The target was aminoglycoside 2'-N-acetyltransferase from Streptomyces sp. PT12.

Target sequence: MTEVRTAHTADLDPATLAAVRALLHQAFDGDLGDLDWEHALGGMHALAYADGELVGHASVVQRRVLHGGRSLRTGYVEGVGVRHDQRGRGHGAALMAALERVIRGAYDLGALSTTESARALYMSRGWLSWQGPTFALTPLGIVRTEEEDDGVYVLPVTARLDIEGELVCDWRDGDVW

Starting minibinder sequence: DDDYPFTSPFLRRARRVVKRARRARIEIVADSDGNVYLDGELVIRFSRAAAPRVRRYIRRRLR

Co-folded model of the target and the binder:
Amino acid sequence: MTEVRTAHTADLDPATLAAVRALLHQAFDGDLGDLDWEHALGGMHALAYADGELVGHASVVQRRVLHGGRSLRTGYVEGVGVRHDQRGRGHGAALMAALERVIRGAYDLGALSTTESARALYMSRGWLSWQGPTFALTPLGIVRTEEEDDGVYVLPVTARLDIEGELVCDWRDGDVW
Amino acid sequence: DDDYPFTSPFLRRARRVVKRARRARIEIVADSDGNVYLDGELVIRFSRAAAPRVRRYIRRRLR
Repeated sequence: MTEVRTAHTADLDPATLAAVRALLHQAFDGDLGDLDWEHALGGMHALAYADGELVGHASVVQRRVLHGGRSLRTGYVEGVGVRHDQRGRGHGAALMAALERVIRGAYDLGALSTTESARALYMSRGWLSWQGPTFALTPLGIVRTEEEDDGVYVLPVTARLDIEGELVCDWRDGDVW
Repeated sequence: DDDYPFTSPFLRRARRVVKRARRARIEIVADSDGNVYLDGELVIRFSRAAAPRVRRYIRRRLR
């Protein structure tokens, strides 16, 4: 029923990108800003189709995350959304499975930020809730992101992680985690 | 609720506001137009369509 296709942003035509943006905009109740959209671009997209219709999206983009004195090649998940009328049908799980294949094949770890409502899903898939303090590497130095604590999840691949330790994301405009 | 498995930017922002309000022990109010206030000051605005979900999220975390 669910068909998932993967493609780099560069391989998606403008019509498909517009459809993905519109799907996410609707999935997020019209609250998708330009920077939220930008954060989902430049990496690998997973596109879910049902009966030939685009019903869901997730993407993974490369970031650098600092932990234990190392800069880790990180597959950061963004833009996870399913069309409202298609929820509860396994599309989200299919999207995450596709991205997790990319993460395991190309990155030292996966990472994402979410709310408590998605906790059980991500943890059931092997993601770990980060327990230590979170930070961002900003143009003015490393700063504490206390408000992001307990909202970051990681999927270890080759990285050795102390989930009680510090985790520092690289800089971007908008929401840094 | 119906939003998992989402990395919903607006709910993540709502979560940050709740954590800030709890840490500072100050009042948080979310209205039906999508505005969120800390001690009477507007700190973030969500779309009107997102307001019911934002209000529900905040209410559940304040107990």

All structures and binding outcomes described here were computed, and none was measured.

Arg13→His, in the binder's first helix, made a far poorer predicted binder than the starting design. Arg13 had formed salt bridges with the target's Asp31, Asp36 and Asp175, whereas the variant could not be placed reliably on the target. Histidine is shorter and mostly uncharged at neutral pH, so it probably could not serve this acidic cluster. The starting design remained the incumbent.

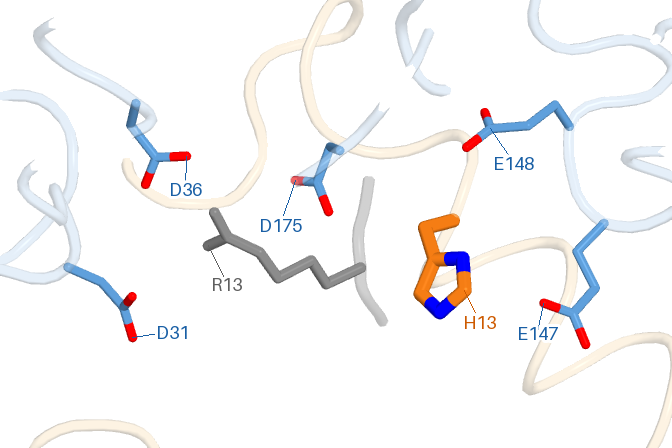
Arg13→His overlaid on the earlier pose near Asp31, Asp36 and Asp175, with the old side chain gray, the new one orange and target residues blue. The close-ups each come from a single predicted structure, whose polar contacts are dashed; the discussion ignores those that don't recur across predictions.

With Pro9→Tyr, computed binding went down sharply. Pro9, near the start of the first helix, had rested against the target's Phe28 and Asp36, and no dependable pose emerged with tyrosine. A compact proline suits the beginning of a helix, and the bulky aromatic ring may not have fitted in its place.

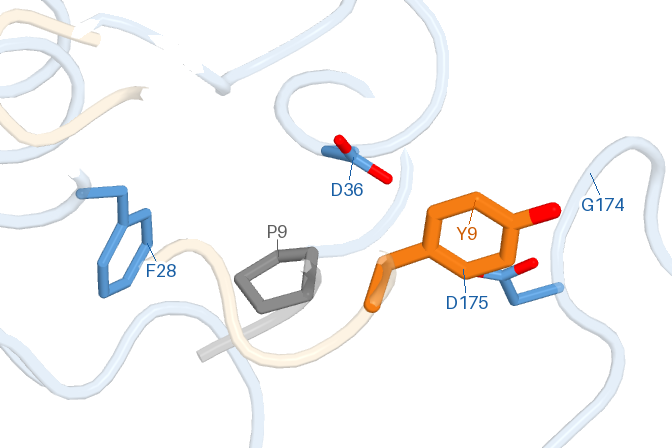
Pro9→Tyr overlaid on the earlier pose, beside target Phe28 and Asp36.

Arg12→Thr + Arg13→Trp ranked far lower and left the binding mode unresolved. Binder Arg12 had paired with the target's Glu78, hydrogen-bonded to the backbone of Ser113 and Trp177, and lain against Ser113 and Thr114. Neither new side chain could supply the arginines' positive charge, a likely cause, although their separate effects were unknown.

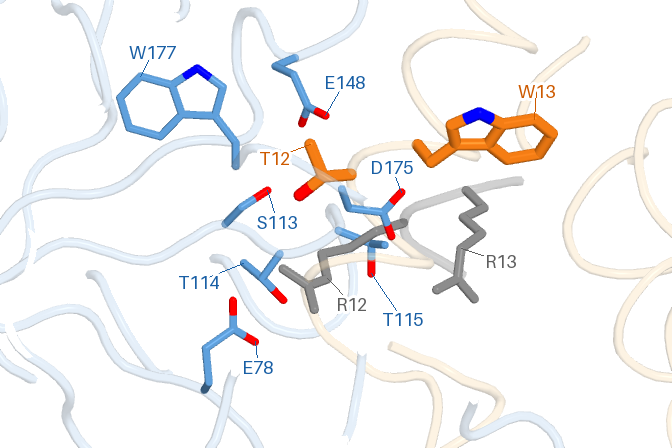
Arg12→Thr + Arg13→Trp overlaid on the earlier pose, with target Glu78, Ser113, Asp175 and Trp177.

Lys19→Tyr was predicted to impair binding. From farther along the first helix, the lysine had touched the target's Glu147, donated a hydrogen bond to the Asp149 backbone and formed a salt bridge with Asp150. The variant's placement was uncertain, plausibly because a neutral ring complemented this acidic stretch poorly.

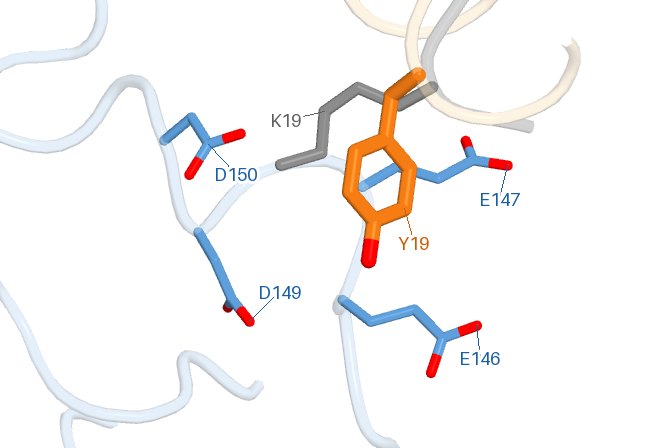
Lys19→Tyr near target Glu147, Asp149 and Asp150.

Arg20→Ala + Arg61→Tyr came out far behind in the prediction, without a trustworthy pose. Binder Arg20 had leaned on the target's Glu147, while Arg61, in the second helix, had made a salt bridge with Glu116. Removing positive charge opposite these glutamates may have been costly, but neither replacement was tested alone.

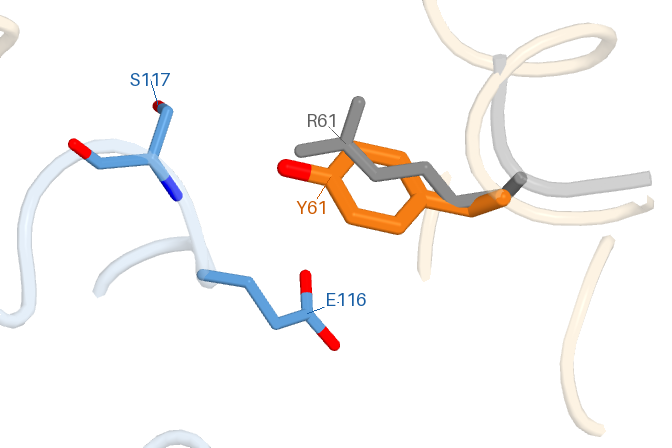
Arg61→Tyr beside target Glu116 and Ser117.

Computed binding also fell steeply with Pro5→Asp + Arg12→Phe. Pro5, in the binder's N-terminal loop, had contacted the target's Leu121, and the new design had no well-defined position. Aspartate introduced a charge beside a hydrophobic residue, and phenylalanine could not reproduce the salt bridge or side-chain hydrogen bonds of Arg12. Either could have accounted for the result.

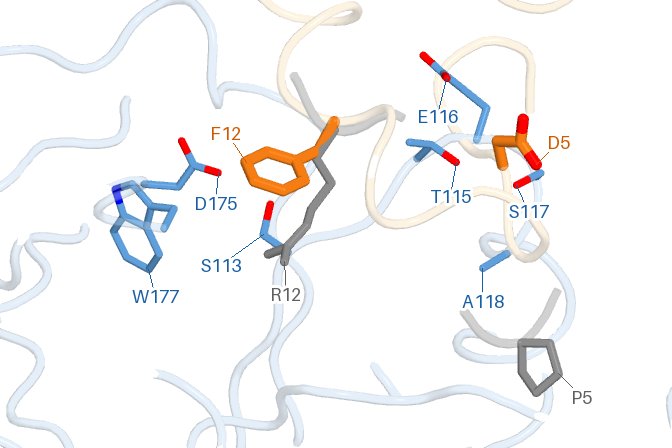
Arg12→Phe + Pro5→Asp overlaid on the earlier pose, with target Ser113, Ala118 and Trp177.

Arg15→Lys + Tyr57→Arg gave a much poorer predicted binder, whose contacts could not be assigned reliably. Arg15 had lain against the target's Thr115, paired with Glu116 and hydrogen-bonded to the backbone of Glu147, Asp149 and Asp150. Tyr57, on the binder's second helix, had also touched Thr115 and hydrogen-bonded to Glu116. The design gained positive charge overall, so charge alone was evidently insufficient. The branched hydrogen-bonding group of Arg15, the ring of Tyr57 or both may have mattered.

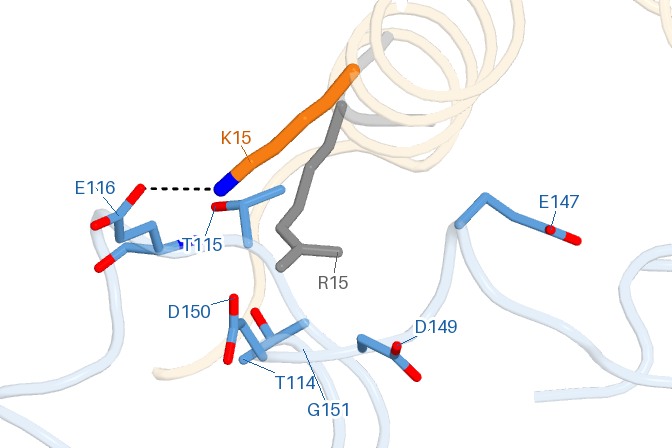
Arg15→Lys among target Thr115, Glu116, Glu147, Asp149 and Asp150.

Lys19→Arg + Arg23→Lys ranked lower than the incumbent. Arg19 kept the salt bridge to the target's Asp150, but its hydrogen bond moved from the backbone of Asp149 to that of Glu147. Lys23 still paired with Glu146 but lacked the bridge that Arg23 had made to Glu147. Since charge was conserved, side-chain reach and geometry were the likelier explanation.

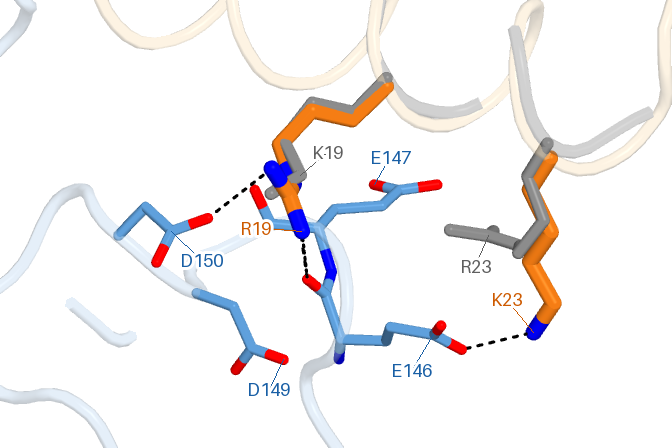
Lys19→Arg + Arg23→Lys facing target Glu146, Glu147, Asp149 and Asp150.

Phe10→Val was predicted to improve binding, and this design became the incumbent. Valine, early in the first helix, touched the same target residues as phenylalanine had, Phe28 and Asp31, so the contacts did not explain the gain. The smaller side chain may simply have been easier to accommodate.

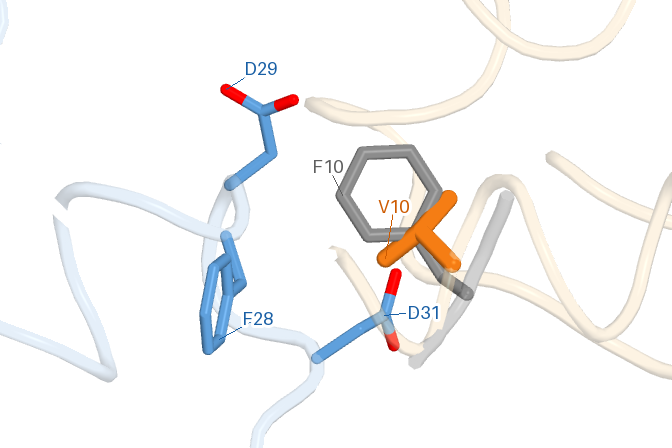
Phe10→Val beside target Phe28, Asp29 and Asp31.

Pro9→Tyr, repeated on the Val10 incumbent, came out far behind in the prediction. Proline's fit against the target's Phe28 and Asp36 again gave way to an undetermined pose. Shrinking the neighboring binder residue had apparently not made tyrosine tolerable.

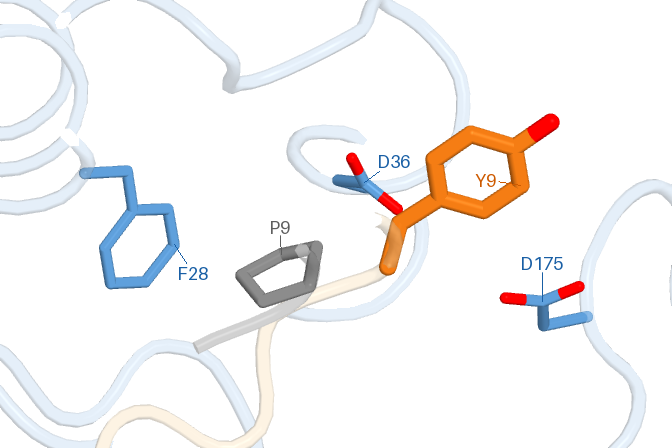
Pro9→Tyr near target Phe28, Asp36 and Asp175.

Phe6→Trp left computed binding essentially unchanged. In the incumbent, this binder loop residue had nestled against the target's Ala118, Leu121 and Tyr122, with a backbone hydrogen bond to Thr114. Tryptophan kept all but the Ala118 contact, reached Val80, Gly92, Met96 and Arg125, and added a hydrogen bond involving Tyr122. The site seemed to have room for a larger ring, but the wider contact brought no predicted advantage, and Phe6 was kept.

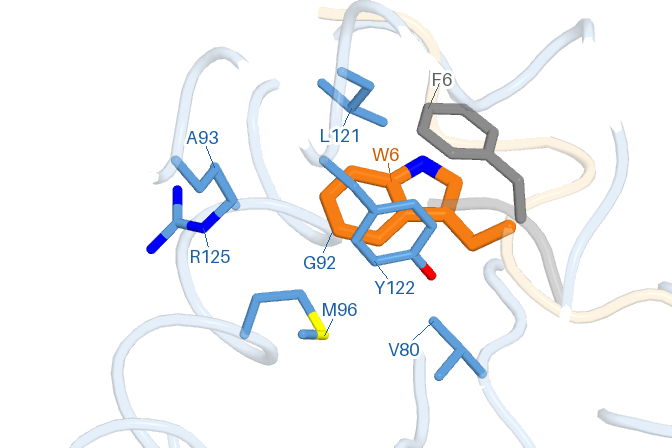
Phe6→Trp among target Val80, Met96, Leu121, Tyr122 and Arg125.

Computed binding went up with Thr7→Asn + Val10→Asn, and both were carried forward. Like threonine, Asn7 in the binder's loop touched the target's Val80 and hydrogen-bonded to its backbone. Asn10 traded nonpolar contact with Phe28 for hydrogen bonds to the Phe28 backbone and to Asp31. Elsewhere, binder Arg15 gained a hydrogen bond to the target's Asp150 backbone, and binder Phe46 met Asp31. The added polar contacts may have helped, though neither replacement could be credited separately.

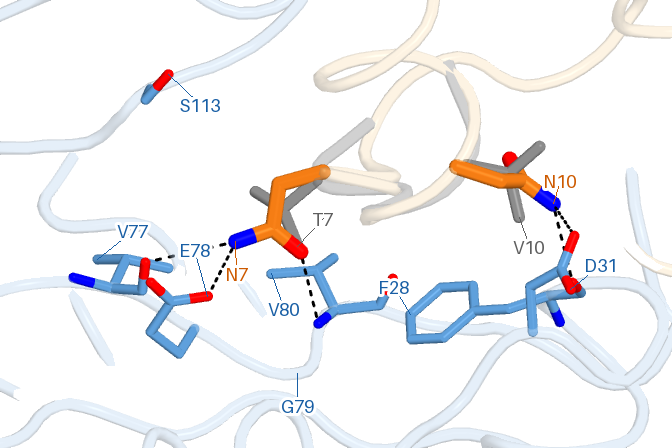
Thr7→Asn + Val10→Asn with target Phe28, Asp31 and Val80.

Tyr4→Phe + Arg16→Leu yielded a poorer predicted binder. Residue 4 of the binder stayed against the target's Leu121. Leu16 still touched Glu147 and Glu148, but lost arginine's salt bridges to Glu148 and Asp175. Binder Pro5 also left the target's Val80, and Arg15 lost its bond to the Asp150 backbone. A hydrocarbon side chain among carboxylates was the more obvious liability, although the missing tyrosine hydroxyl could have contributed.

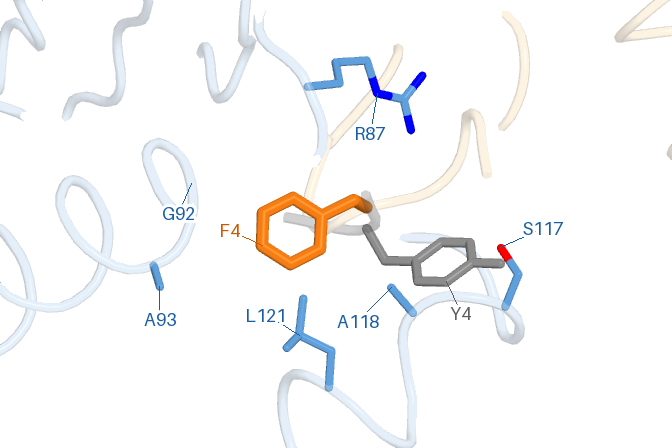
Tyr4→Phe near target Arg87, Gly92 and Leu121.

Pro9→Phe + Ser47→Gln was predicted to impair binding severely, and no credible pose was obtained. Ser47, in the loop before the binder's second helix, had hydrogen-bonded to the target's Asp29 backbone and to Asp31. The longer glutamine may have disturbed that arrangement, but the earlier tyrosine results suggested that an aromatic ring replacing Pro9 could have sufficed.

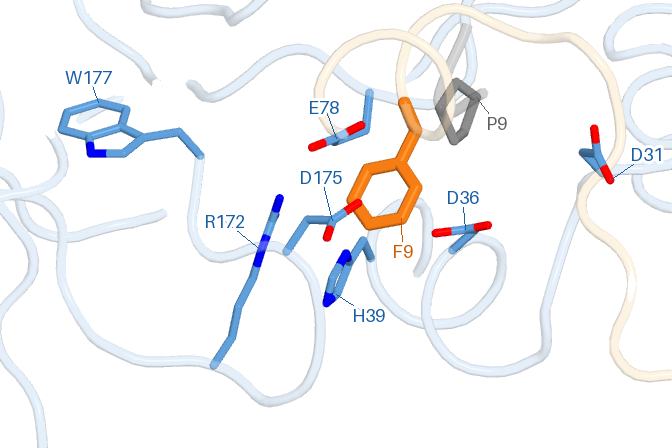
Pro9→Phe overlaid on the earlier pose, with target Asp31, Asp36, Glu78 and Trp177.

Asn10→Val + Ser47→Thr came out ahead in the prediction and became the incumbent. Val10 gave up asparagine's hydrogen bonds and restored contact with the target's Phe28. Thr47 kept the hydrogen bonds to Asp31, also rested against it, and bonded to the backbone of Gly30 instead of Asp29. Binder Ala50 gained a backbone hydrogen bond with Asp29 and contact with Asp31, while binder Phe6 reached Val80. The binder lost the contacts of Pro5 with Val80, Phe46 with Asp31 and Arg15 with the Asp150 backbone. A closer fit along the target's Asp29–Asp31 loop may have outweighed these losses, but the two replacements were not separated.

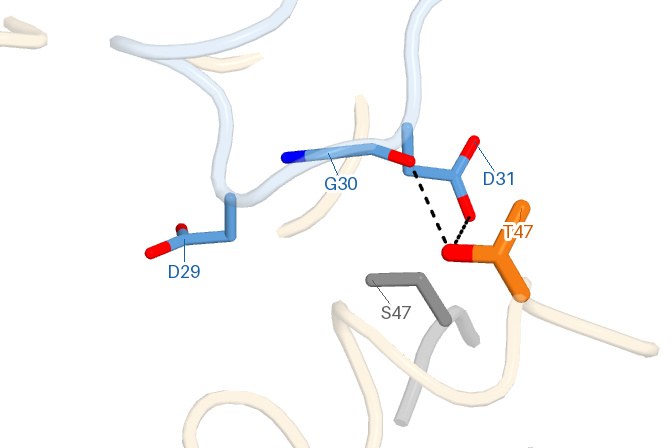
Ser47→Thr against target Asp29, Gly30 and Asp31.

Tyr4→Lys + Arg12→Leu ranked far lower. Binder Tyr4 had by then lain against the target's Arg87 and Gly92, whereas lysine found no lasting partner. Leu12 touched Ser113, Thr114 and Thr115 but lacked the Glu78 salt bridge and the hydrogen bonds to the target backbone. Binder Asp3 gained a hydrogen bond to the target's Ser117, while Thr47 and Ala50 lost bonds to the Asp29–Asp31 loop. As with the other Arg12 variants, the result suggested a need for its polar contacts, without isolating them.

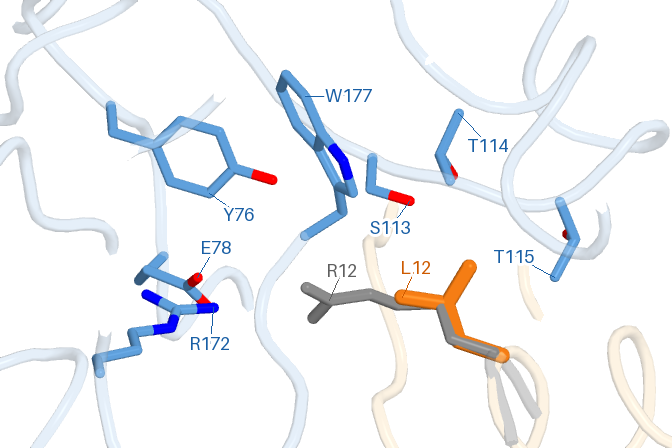
Arg12→Leu near target Glu78, Ser113, Thr114, Thr115 and Trp177.

With Val10→Phe + Val18→Leu, computed binding dropped markedly. Binder residue 18 made no persistent target contact in either form. Phe10 added the target's Asp29 to its contacts with Phe28 and Asp31, binder Arg23 regained a salt bridge to Glu147, and Tyr57 touched Thr115. However, binder Phe6 lost its backbone bond to Thr114, and Thr47 lost hydrogen bonds to Gly30 and Asp31. Crowding by the larger ring would agree with the earlier Phe10→Val result, although an effect of Leu18 within the binder could not be excluded.

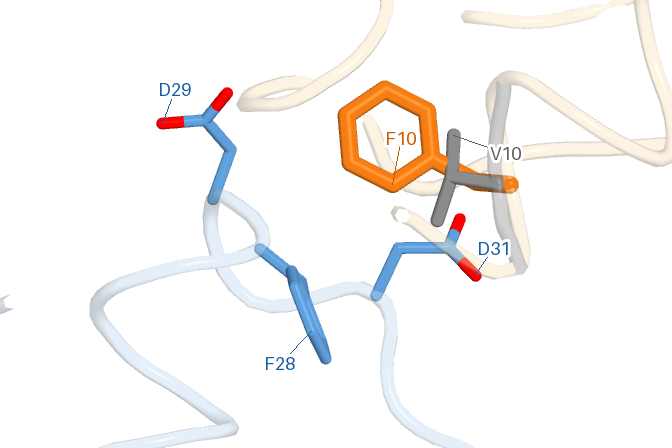
Val10→Phe beside target Phe28, Asp29 and Asp31.

The best design overall was the one produced by Asn10→Val + Ser47→Thr. It differed from the start by Thr7→Asn + Phe10→Val + Ser47→Thr, was a far better predicted binder and had a well-defined modelled interface.

Final sequence: DDDYPFNSPVLRRARRVVKRARRARIEIVADSDGNVYLDGELVIRFTRAAAPRVRRYIRRRLR

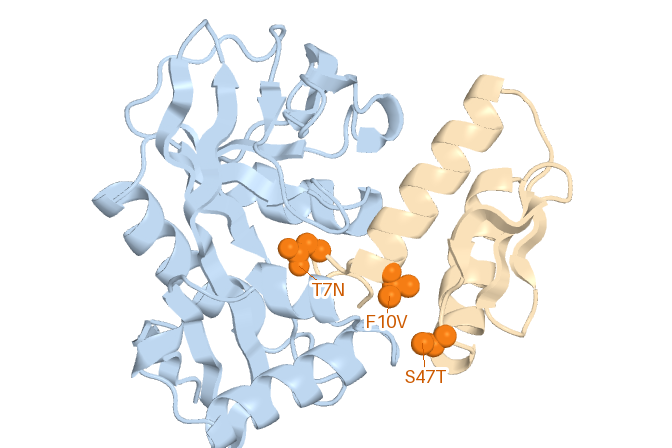
The final complex, with the target pale blue, the binder pale orange and side chains that differ from the start shown as orange spheres.

Against this target, the predictions favored a positively charged first helix facing an acidic surface. Binder Arg12 engaged the target's Glu78 and nearby backbone, Arg13 paired with Asp36 and Asp175, and Arg15, Arg16 and Lys19 engaged Glu116, Glu148 and Asp150, respectively. Arg20 and Arg23 lay along the target's Glu146 and Glu147. From the binder's second helix, Tyr57 and Arg61 met Glu116, and Arg53 met Asp29. Only Arg13 and Lys19 among these were replaced singly, so support for the others was less direct.

Near the target's Phe28 and the following loop, the predictions favored compact binder residues: proline at 9, valine or possibly asparagine at 10, and a short hydroxyl-bearing side chain at 47, threonine in the best design. In the N-terminal loop, either phenylalanine or tryptophan suited position 6, and Asn7 hydrogen-bonded to the backbone of the target's Val77 and Val80. The predictions argued against aromatic rings at 9 and 10, against neutralizing the interface's basic residues, and against treating arginine and lysine as interchangeable.